Mutation steps on an antibody Fv against (+)-neomenthol dehydrogenase from fabids

Target sequence: MHRWGSKETVVVVTGGNRGIGFEICRQLAGHGVTVVLTSRDESVGVESAKVLQEGGLMEVACHQLDILDPSSINQFADWLKENYGGLDILVSF

Starting Fv, numbered sequentially along each chain: VH: EVQLQQFGAELVKPGASVKISCKASGYIFSRSVMDWVKQSHGKSLEWIGDIDLRRDEIVYNQKFKGKATLTVDKSSSTAYMELRSLTSEDTAIYYCARELRLYITHWGQGTSVTVSS VL: DIVMTQSPSSLSVSAGEKVTMSCKSSQSLYYEDDDEDYLAWYQQKPGQPPKLLISGGTNRESGVPDRFTGSGSGTDFTLTISSVQAEDLAVYYCQNNYEDPLTFGAGTKLELK

Predicted complex (target, then binder):
Amino acid sequence: MHRWGSKETVVVVTGGNRGIGFEICRQLAGHGVTVVLTSRDESVGVESAKVLQEGGLMEVACHQLDILDPSSINQFADWLKENYGGLDILVSF
Amino acid sequence: EVQLQQFGAELVKPGASVKISCKASGYIFSRSVMDWVKQSHGKSLEWIGDIDLRRDEIVYNQKFKGKATLTVDKSSSTAYMELRSLTSEDTAIYYCARELRLYITHWGQGTSVTVSS
Amino acid sequence: DIVMTQSPSSLSVSAGEKVTMSCKSSQSLYYEDDDEDYLAWYQQKPGQPPKLLISGGTNRESGVPDRFTGSGSGTDFTLTISSVQAEDLAVYYCQNNYEDPLTFGAGTKLELK
């Protein structure tokens, strides 16, 4: 049994709380892809992820991320590394 | 920070069973993979199996099927391994270990199981 | 099962010396689609659990000193310590992460004179 066959693909979406970013999160998660939805405002991100989770996509995670704020980036990177080991695809708007 | 807490030692009689625990903290337990590894004195490390909580799947090393049973309690973030029908060959240190992206990244301190006649 | 063969079984060196140790797998650990050798190296100091040093054959884990280098591919892998320090006293294990069951080498014990 090959272990690499079970490798998890992790996609991070910036601005995943609205518009094209949200729809990308919804479609990727609907195909079983591990999605981390991010937004500058934590509470908006949590609400957006909740909508997807209540729609059956329980595995969508969310985290605050402001790509213009080094402290936010560092906190997100640390959290991502500890819980997901990093990312495979970054979708940025 | 990731922590895997195991308790230090178990002294058991041949033929008995033992259930050892591993309390996890510092990461999302409910999506994680937990491995169990045996280290006998003077011998290398042997993989017992893993439990993948995201997929709800358990994989055992064929050598340990019938010997080891892996379970979890998600509400307490605790993994368990039960060893049955203990013999002197089961005397070892048993580690729980967190797997991330297919690699074992963090190890508990181990539980020493001694089977005495 | 993939057999992992480590050599030598032990090394005794002075602080500051360069050491290399070998790990050979009975099958290739390389997966083309990921461009990765599914091989890990662990350090186990006396009285402690193993600690992950290298993943993917060559990728140094966070917090691991630059003096540790993983190299090789396919079936032949090497761990190099460029200048051994006192705290490097340990047993070093390689591990197959390519397929179940996960298998470990017998270890290389590093001792300091």
């Amino acid at each position: 049994m090959h272990r690499w066959g079970s490798k998890e693909t992790v996609v991070v979406v910036t601005g995943g709380n609205r518009g094209i970013g949200f729809e990308i999160c919804r479609q990727l998660a609907g195909h079983g892809v591990t999605v981390v939805l991010t937004s500058r405002d934590e509470s908006v991100g949590v609400e957006s992820a909740k909508v997807l989770q209540e729609g059956g996509l329980m595995e969508v995670a969310c985290h605050q991320l402001d790509i213009l704020d080094p402290s936010s980036i560092n906190q997100f990177a640390d959290w991502l590394k500890e819980n997901y080991g990093g990312l495979d695809i970054l979708v940025s708007f | 920070e990731v922590q895997l807490q195991q308790f230090g030692a178990e002294l058991v009689k041949p033929g008995a069973s033992v259930k050892i625990s591993c309390k996890a903290s510092g990461y999302i337990f409910s999506r994680s993979v937990m491995d169990w590894v045996k280290q006998s004195h003077g011998k290398s490390l042997e993989w017992i199996g893993d439990i993948d909580l995201r997929r709800d799947e358990i994989v055992y090393n064929q050598k340990f099927k019938g010997k080891a049973t892996l379970t979890v309690d998600k509400s307490s973030s605790t993994a368990y391994m039960e060893l049955r029908s203990l013999t002197s060959e089961d005397t070892a240190i048993y580690y729980c270990a967190r797997e991330l992206r297919l690699y074992i990244t963090h190890w508990g301190q181990g539980t020493s199981v001694t089977v005495s006649s | 099962d993939i057999v992992m063969t480590q050599s030598p079984s032990s090394l005794s060196v002075s602080a500051g010396e360069k050491v290399t140790m070998s790990c050979k797998s009975s099958q290739s650990l390389y997966y083309e689609d990921d461009d990765e050798d599914y091989l890990a190296w662990y350090q186990q100091k006396p009285g402690q659990p193993p600690k992950l040093l290298i993943s993917g054959g060559t990728n140094r884990e966070s917090g691991v000193p630059d003096r540790f280098t993983g190299s090789g591919s396919g079936t032949d892998f090497t761990l190099t310590i460029s200048s051994v320090q006192a705290e490097d006293l340990a047993v070093y294990y390689c591990q197959n992460n390519y397929e179940d069951p996960l298998t470990f080498g017998a270890g290389t014990k590093l001792e300091l004179k």

Structures and mutational effects were both inferred from computer predictions, and nothing was measured.

Step 1. Heavy Tyr27Arg + light Tyr31Ile came out behind the starting design in the prediction. Both heavy 27 side chains only grazed target Asn83, and light Ile31 still lay against target Trp4. The possible costs were elsewhere: heavy Ile28 lost its backbone hydrogen bond to target Asn83, and heavy Arg55 left target Ser6.

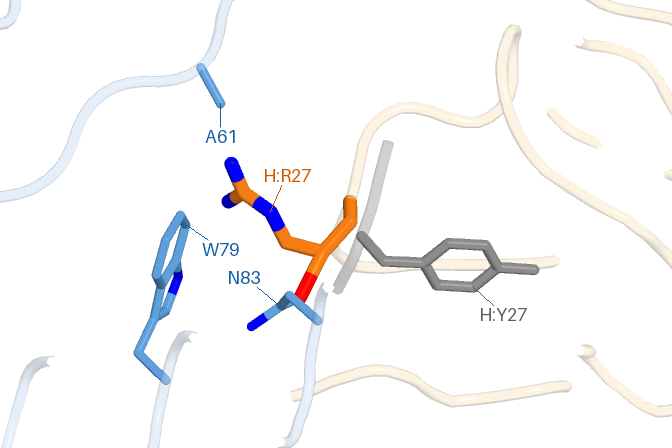
Heavy Tyr27Arg near target Trp79 and Asn83, with the old binder overlaid on the new pose (old side chain gray, new orange, target residues blue). Dashes in these pictures mark polar contacts in a single prediction; the description keeps to bonds found in a majority of the models.

Step 2. For heavy Arg55Ile + light Glu36Ile, the predicted effect was negative. Heavy Arg55 had hydrogen-bonded to the backbone of target Ser6, and light Glu36 had formed a salt bridge with target Lys7. Isoleucine can do neither with its side chain, and neither replacement found a lasting contact.

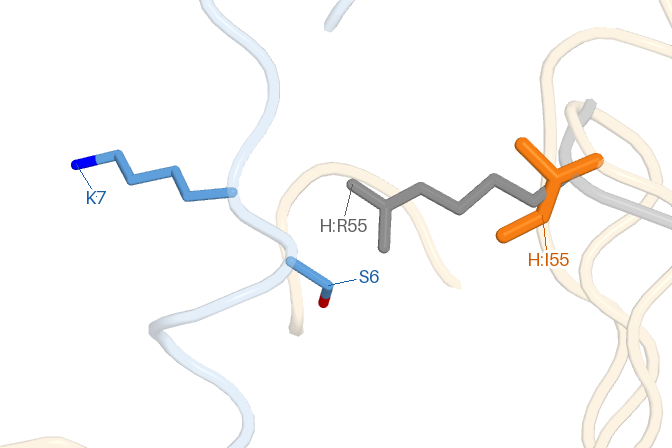
Heavy Arg55Ile with target Ser6 and Lys7.

Step 3. Heavy Tyr27Gly + light Asp34Glu fell behind the incumbent, still the starting design, in the prediction. The longer light Glu34 reached target Lys7 for a salt bridge, and heavy Gly27 made a backbone hydrogen bond to target Asn83. However, heavy Ile28 lost its hold on that asparagine, which may have outweighed the gains.

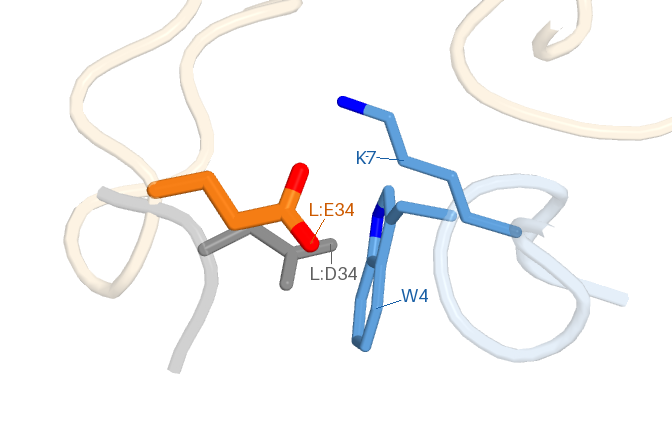
Light Asp34Glu with target Trp4 and Lys7.

Step 4. The predicted effect of heavy Ile28Tyr + heavy Leu102Gln was negative. Heavy Tyr28 extended its contact from target Asn83 to Trp79 and Tyr84. Heavy Gln102 hydrogen-bonded to target Ser6 and the Arg3 backbone but gave up leucine's packing against Arg3. That nonpolar contact may have mattered, though the contacts offered no clear explanation.

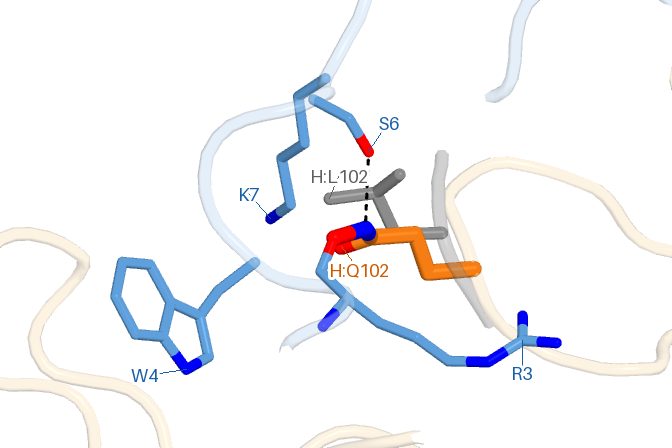
Heavy Leu102Gln with target Arg3, Trp4, Ser6 and Lys7.

Step 5. Heavy Arg54Tyr + heavy Arg101Ser came out behind in the prediction. Heavy 54 traded its salt bridge with target Glu8 for hydrogen bonds to Thr34 and the Gly32 backbone. Heavy Ser101 merely brushed target Tyr84 and Gly85, probably too short to replace arginine's bonds to Asp88 and the Tyr84 backbone.

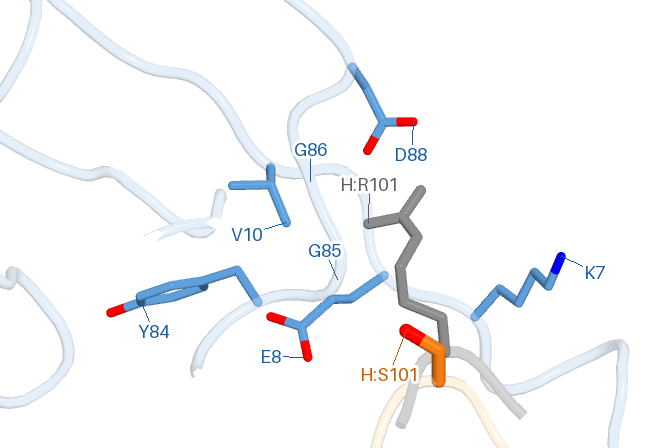
Heavy Arg101Ser with target Lys7, Glu8, Tyr84, Gly85 and Asp88.

Step 6. Heavy Arg31Lys + light Glu36Phe had a negative predicted effect. Heavy Lys31 kept the charge but lost the salt bridge to target Glu8, perhaps for lack of arginine's broad guanidinium group, although heavy Arg55 picked one up. Light Phe36 rested against target Lys7 without the charge pairing glutamate had supplied.

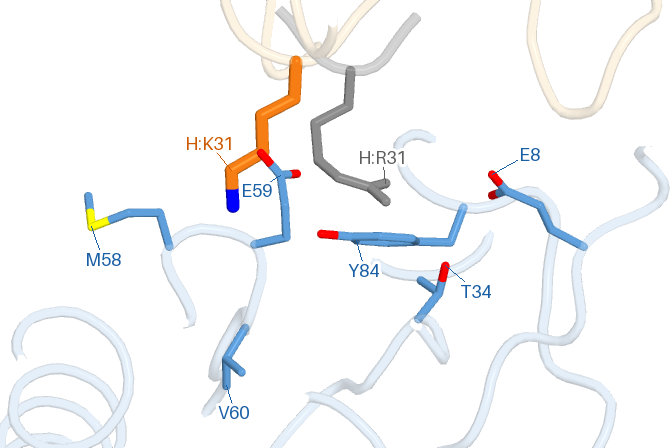
Heavy Arg31Lys with target Glu8, Glu59 and Tyr84.

Step 7. Light Tyr31Ala + light Tyr38Phe finished about level in the prediction, and the incumbent stayed. Both positions still touched target Trp4, light Phe38 also met target Lys7, and light Asp34 gained contact with target Trp4 and Gly5. The light 31 ring and light 38 hydroxyl seemed dispensable in this combination.

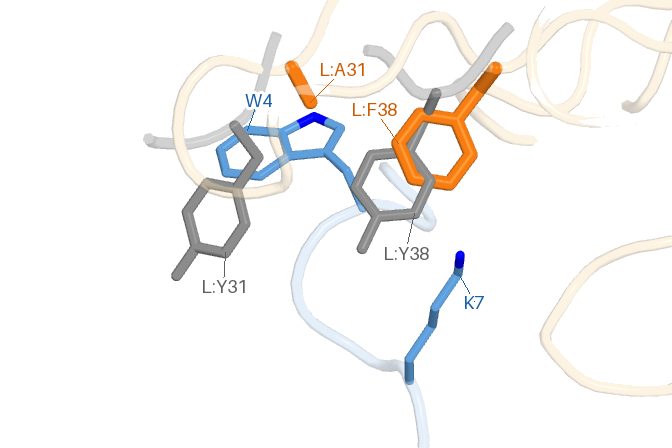
Light Tyr38Phe and Tyr31Ala with target Trp4 and Lys7.

Step 8. The predicted effect of heavy Ser30Asp + light Asp100Tyr was roughly neutral, so neither mutation was kept. Heavy 30 made no stable target contact in either form. Light 100 exchanged its salt bridge with target Arg3 for a hydrogen bond to it and packing against Met1 and Arg3, apparently an even trade.

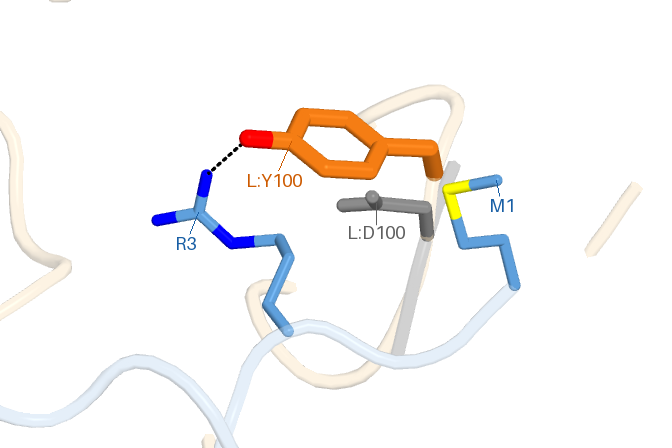
Light Asp100Tyr with target Met1 and Arg3.

Step 9. Heavy Glu99Lys + light Tyr98Pro trailed the incumbent in the prediction. The charge reversal removed heavy 99's salt bridge to target Arg3. Light Pro98, which has no backbone NH, still touched target Trp4 but lost the His2 contact and the backbone hydrogen bond with Arg3. Heavy Leu102 also lost its bond to target Arg3, so a loosened hold on that residue was a likely cause.

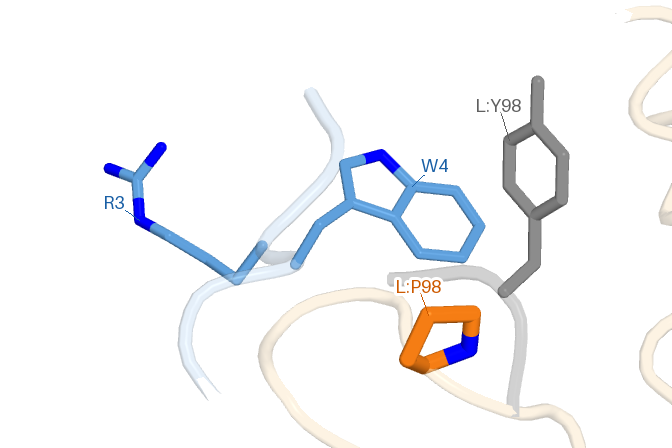
Light Tyr98Pro with target Arg3 and Trp4, the old binder overlaid on the new pose.

Step 10. Heavy Arg101Gln + light Glu99Asp came out ahead in the prediction and became the incumbent. Heavy Arg101 had paired with target Asp88 but sat near the like-charged Lys7. Neutral glutamine gave up that bridge, avoided the repulsion and hydrogen-bonded to the backbones of target Glu8 and Tyr84. Light Asp99 hydrogen-bonded to target His2, which glutamate had only skimmed. Either mutation could have produced the gain.

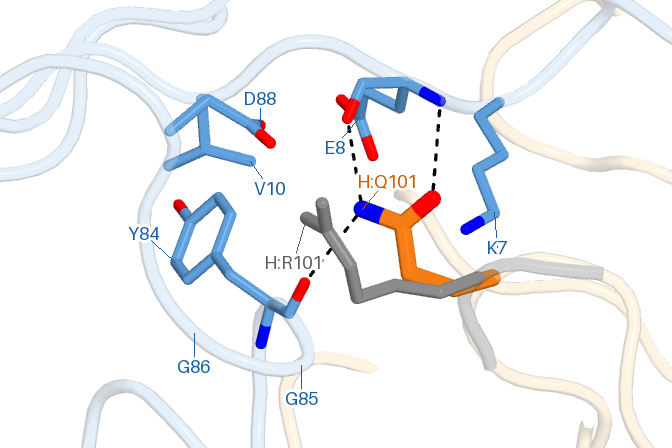
Heavy Arg101Gln with target Lys7, Glu8, Tyr84, Gly85 and Asp88.

Step 11. Against the new incumbent, the predicted effect of heavy Arg55Phe + heavy Leu100Thr was strongly negative. Heavy 55 lost its contact with target Met1. Heavy Leu100 had nestled against target Tyr84 and Gly85, whereas the smaller, more polar threonine hardly reached them, plausibly leaving that patch underfilled.

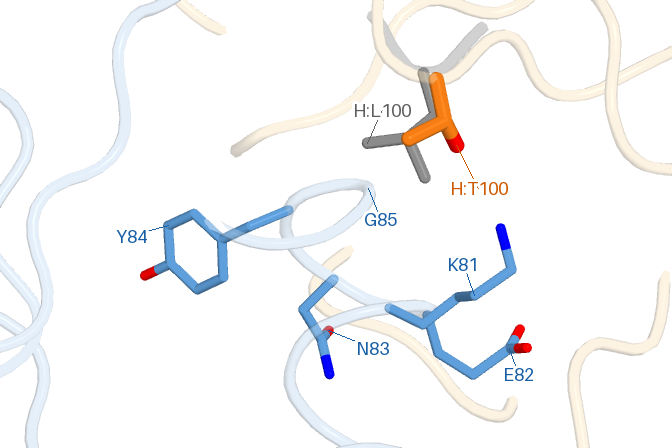
Heavy Leu100Thr with target Glu82, Tyr84 and Gly85.

Step 12. Heavy Asp52Asn + light Asp100Tyr had a positive predicted effect, and both mutations were carried forward. Heavy 52 had no persistent target contact before or after. Light Tyr100 lay against target His2 and Arg3, where aspartate had touched only Arg3, and light Asp99 gained a hydrogen bond to the target Arg3 backbone. The same tyrosine had been part of a neutral pair in step 8, so the gain may have depended on the step 10 mutations or come from heavy Asn52.

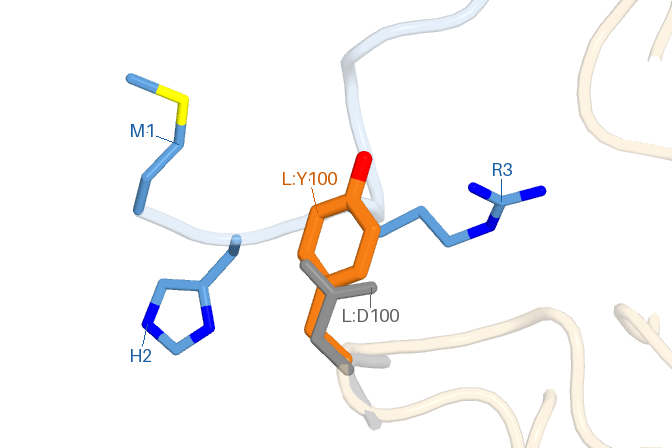
Light Asp100Tyr with target Met1, His2 and Arg3.

Step 13. Heavy Ile28Tyr + light Asp99Ser came out far behind the step 12 incumbent in the prediction. Light Ser99 still touched target His2 but lost aspartate's hydrogen bonds to His2 and Arg3 and its contact with Trp4. Heavy Tyr28 lost the target Tyr84 contact and the backbone bond to Asn83. Two separate patches thus appeared to loosen together.

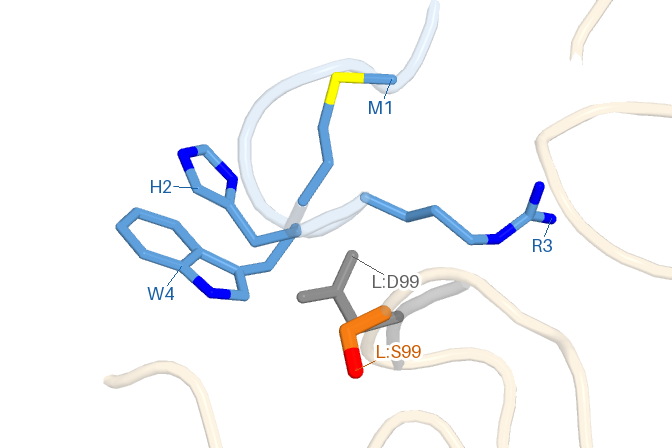
Light Asp99Ser with target His2, Arg3 and Trp4.

Step 14. For heavy Gly26Glu + heavy Leu100Phe, the predicted effect was strongly negative. The complex could not be modelled reliably, so the new contacts were unknown. Glutamate might have been repelled by target Glu82, which heavy Gly26 had grazed, or phenylalanine might have fitted poorly against target Tyr84 and Gly85.

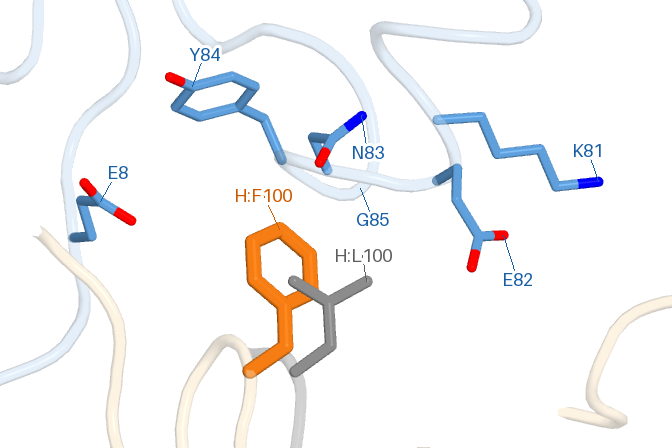
Heavy Leu100Phe with target Glu82, Tyr84 and Gly85.

Step 15. Heavy Tyr27His + heavy Arg98Gln ended far behind in the prediction. Heavy 27 lost only a faint contact with target Asn83. Heavy Arg98 had held target Glu82 through both a salt bridge and a hydrogen bond to its backbone. Uncharged glutamine kept neither, making it the likelier cause.

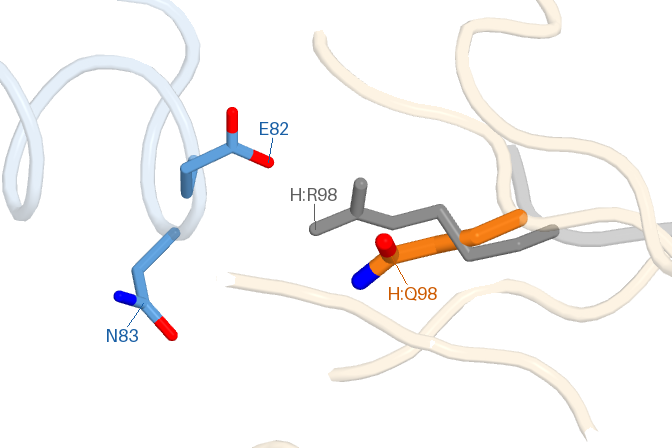
Heavy Arg98Gln with target Glu82 and Asn83.

The best design was the step 12 incumbent, carrying heavy Asp52Asn + heavy Arg101Gln + light Glu99Asp + light Asp100Tyr. It came out far ahead of the start in the prediction, with a confidently modelled interface.

Final sequence: VH: EVQLQQFGAELVKPGASVKISCKASGYIFSRSVMDWVKQSHGKSLEWIGDINLRRDEIVYNQKFKGKATLTVDKSSSTAYMELRSLTSEDTAIYYCARELQLYITHWGQGTSVTVSS VL: DIVMTQSPSSLSVSAGEKVTMSCKSSQSLYYEDDDEDYLAWYQQKPGQPPKLLISGGTNRESGVPDRFTGSGSGTDFTLTISSVQAEDLAVYYCQNNYDYPLTFGAGTKLELK

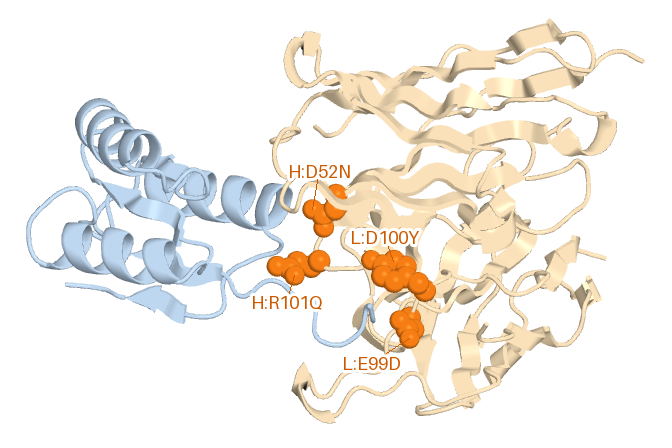
The whole final complex, with the target pale blue, the binder pale orange and side chains differing from the start as orange spheres.

Because mutations came in pairs, individual preferences remained inferences. The predictions favored a close hold on the target's N-terminal loop. Target Arg3 was met by acids at heavy 50 and 99, leucines at heavy 102 and light 102, and backbone hydrogen bonds. Target His2 and Trp4 suited a short acid at light 99 flanked by tyrosines at light 98 and 100.

Around target Trp79 to Gly85, the predictions favored medium-sized aliphatic side chains, heavy Ile28 and Leu100, with heavy Arg98 pairing with target Glu82. They also favored arginines at heavy 31 and 54 for target Glu8, and a neutral amide at heavy 101 long enough to link the backbones of target Glu8 and Tyr84.

The changes to avoid, on these predictions, were positive charge facing target Arg3, proline at light 98, serine at light 99, tyrosine at heavy 28, threonine or phenylalanine at heavy 100, and loss of the arginines serving target Glu8 and Glu82.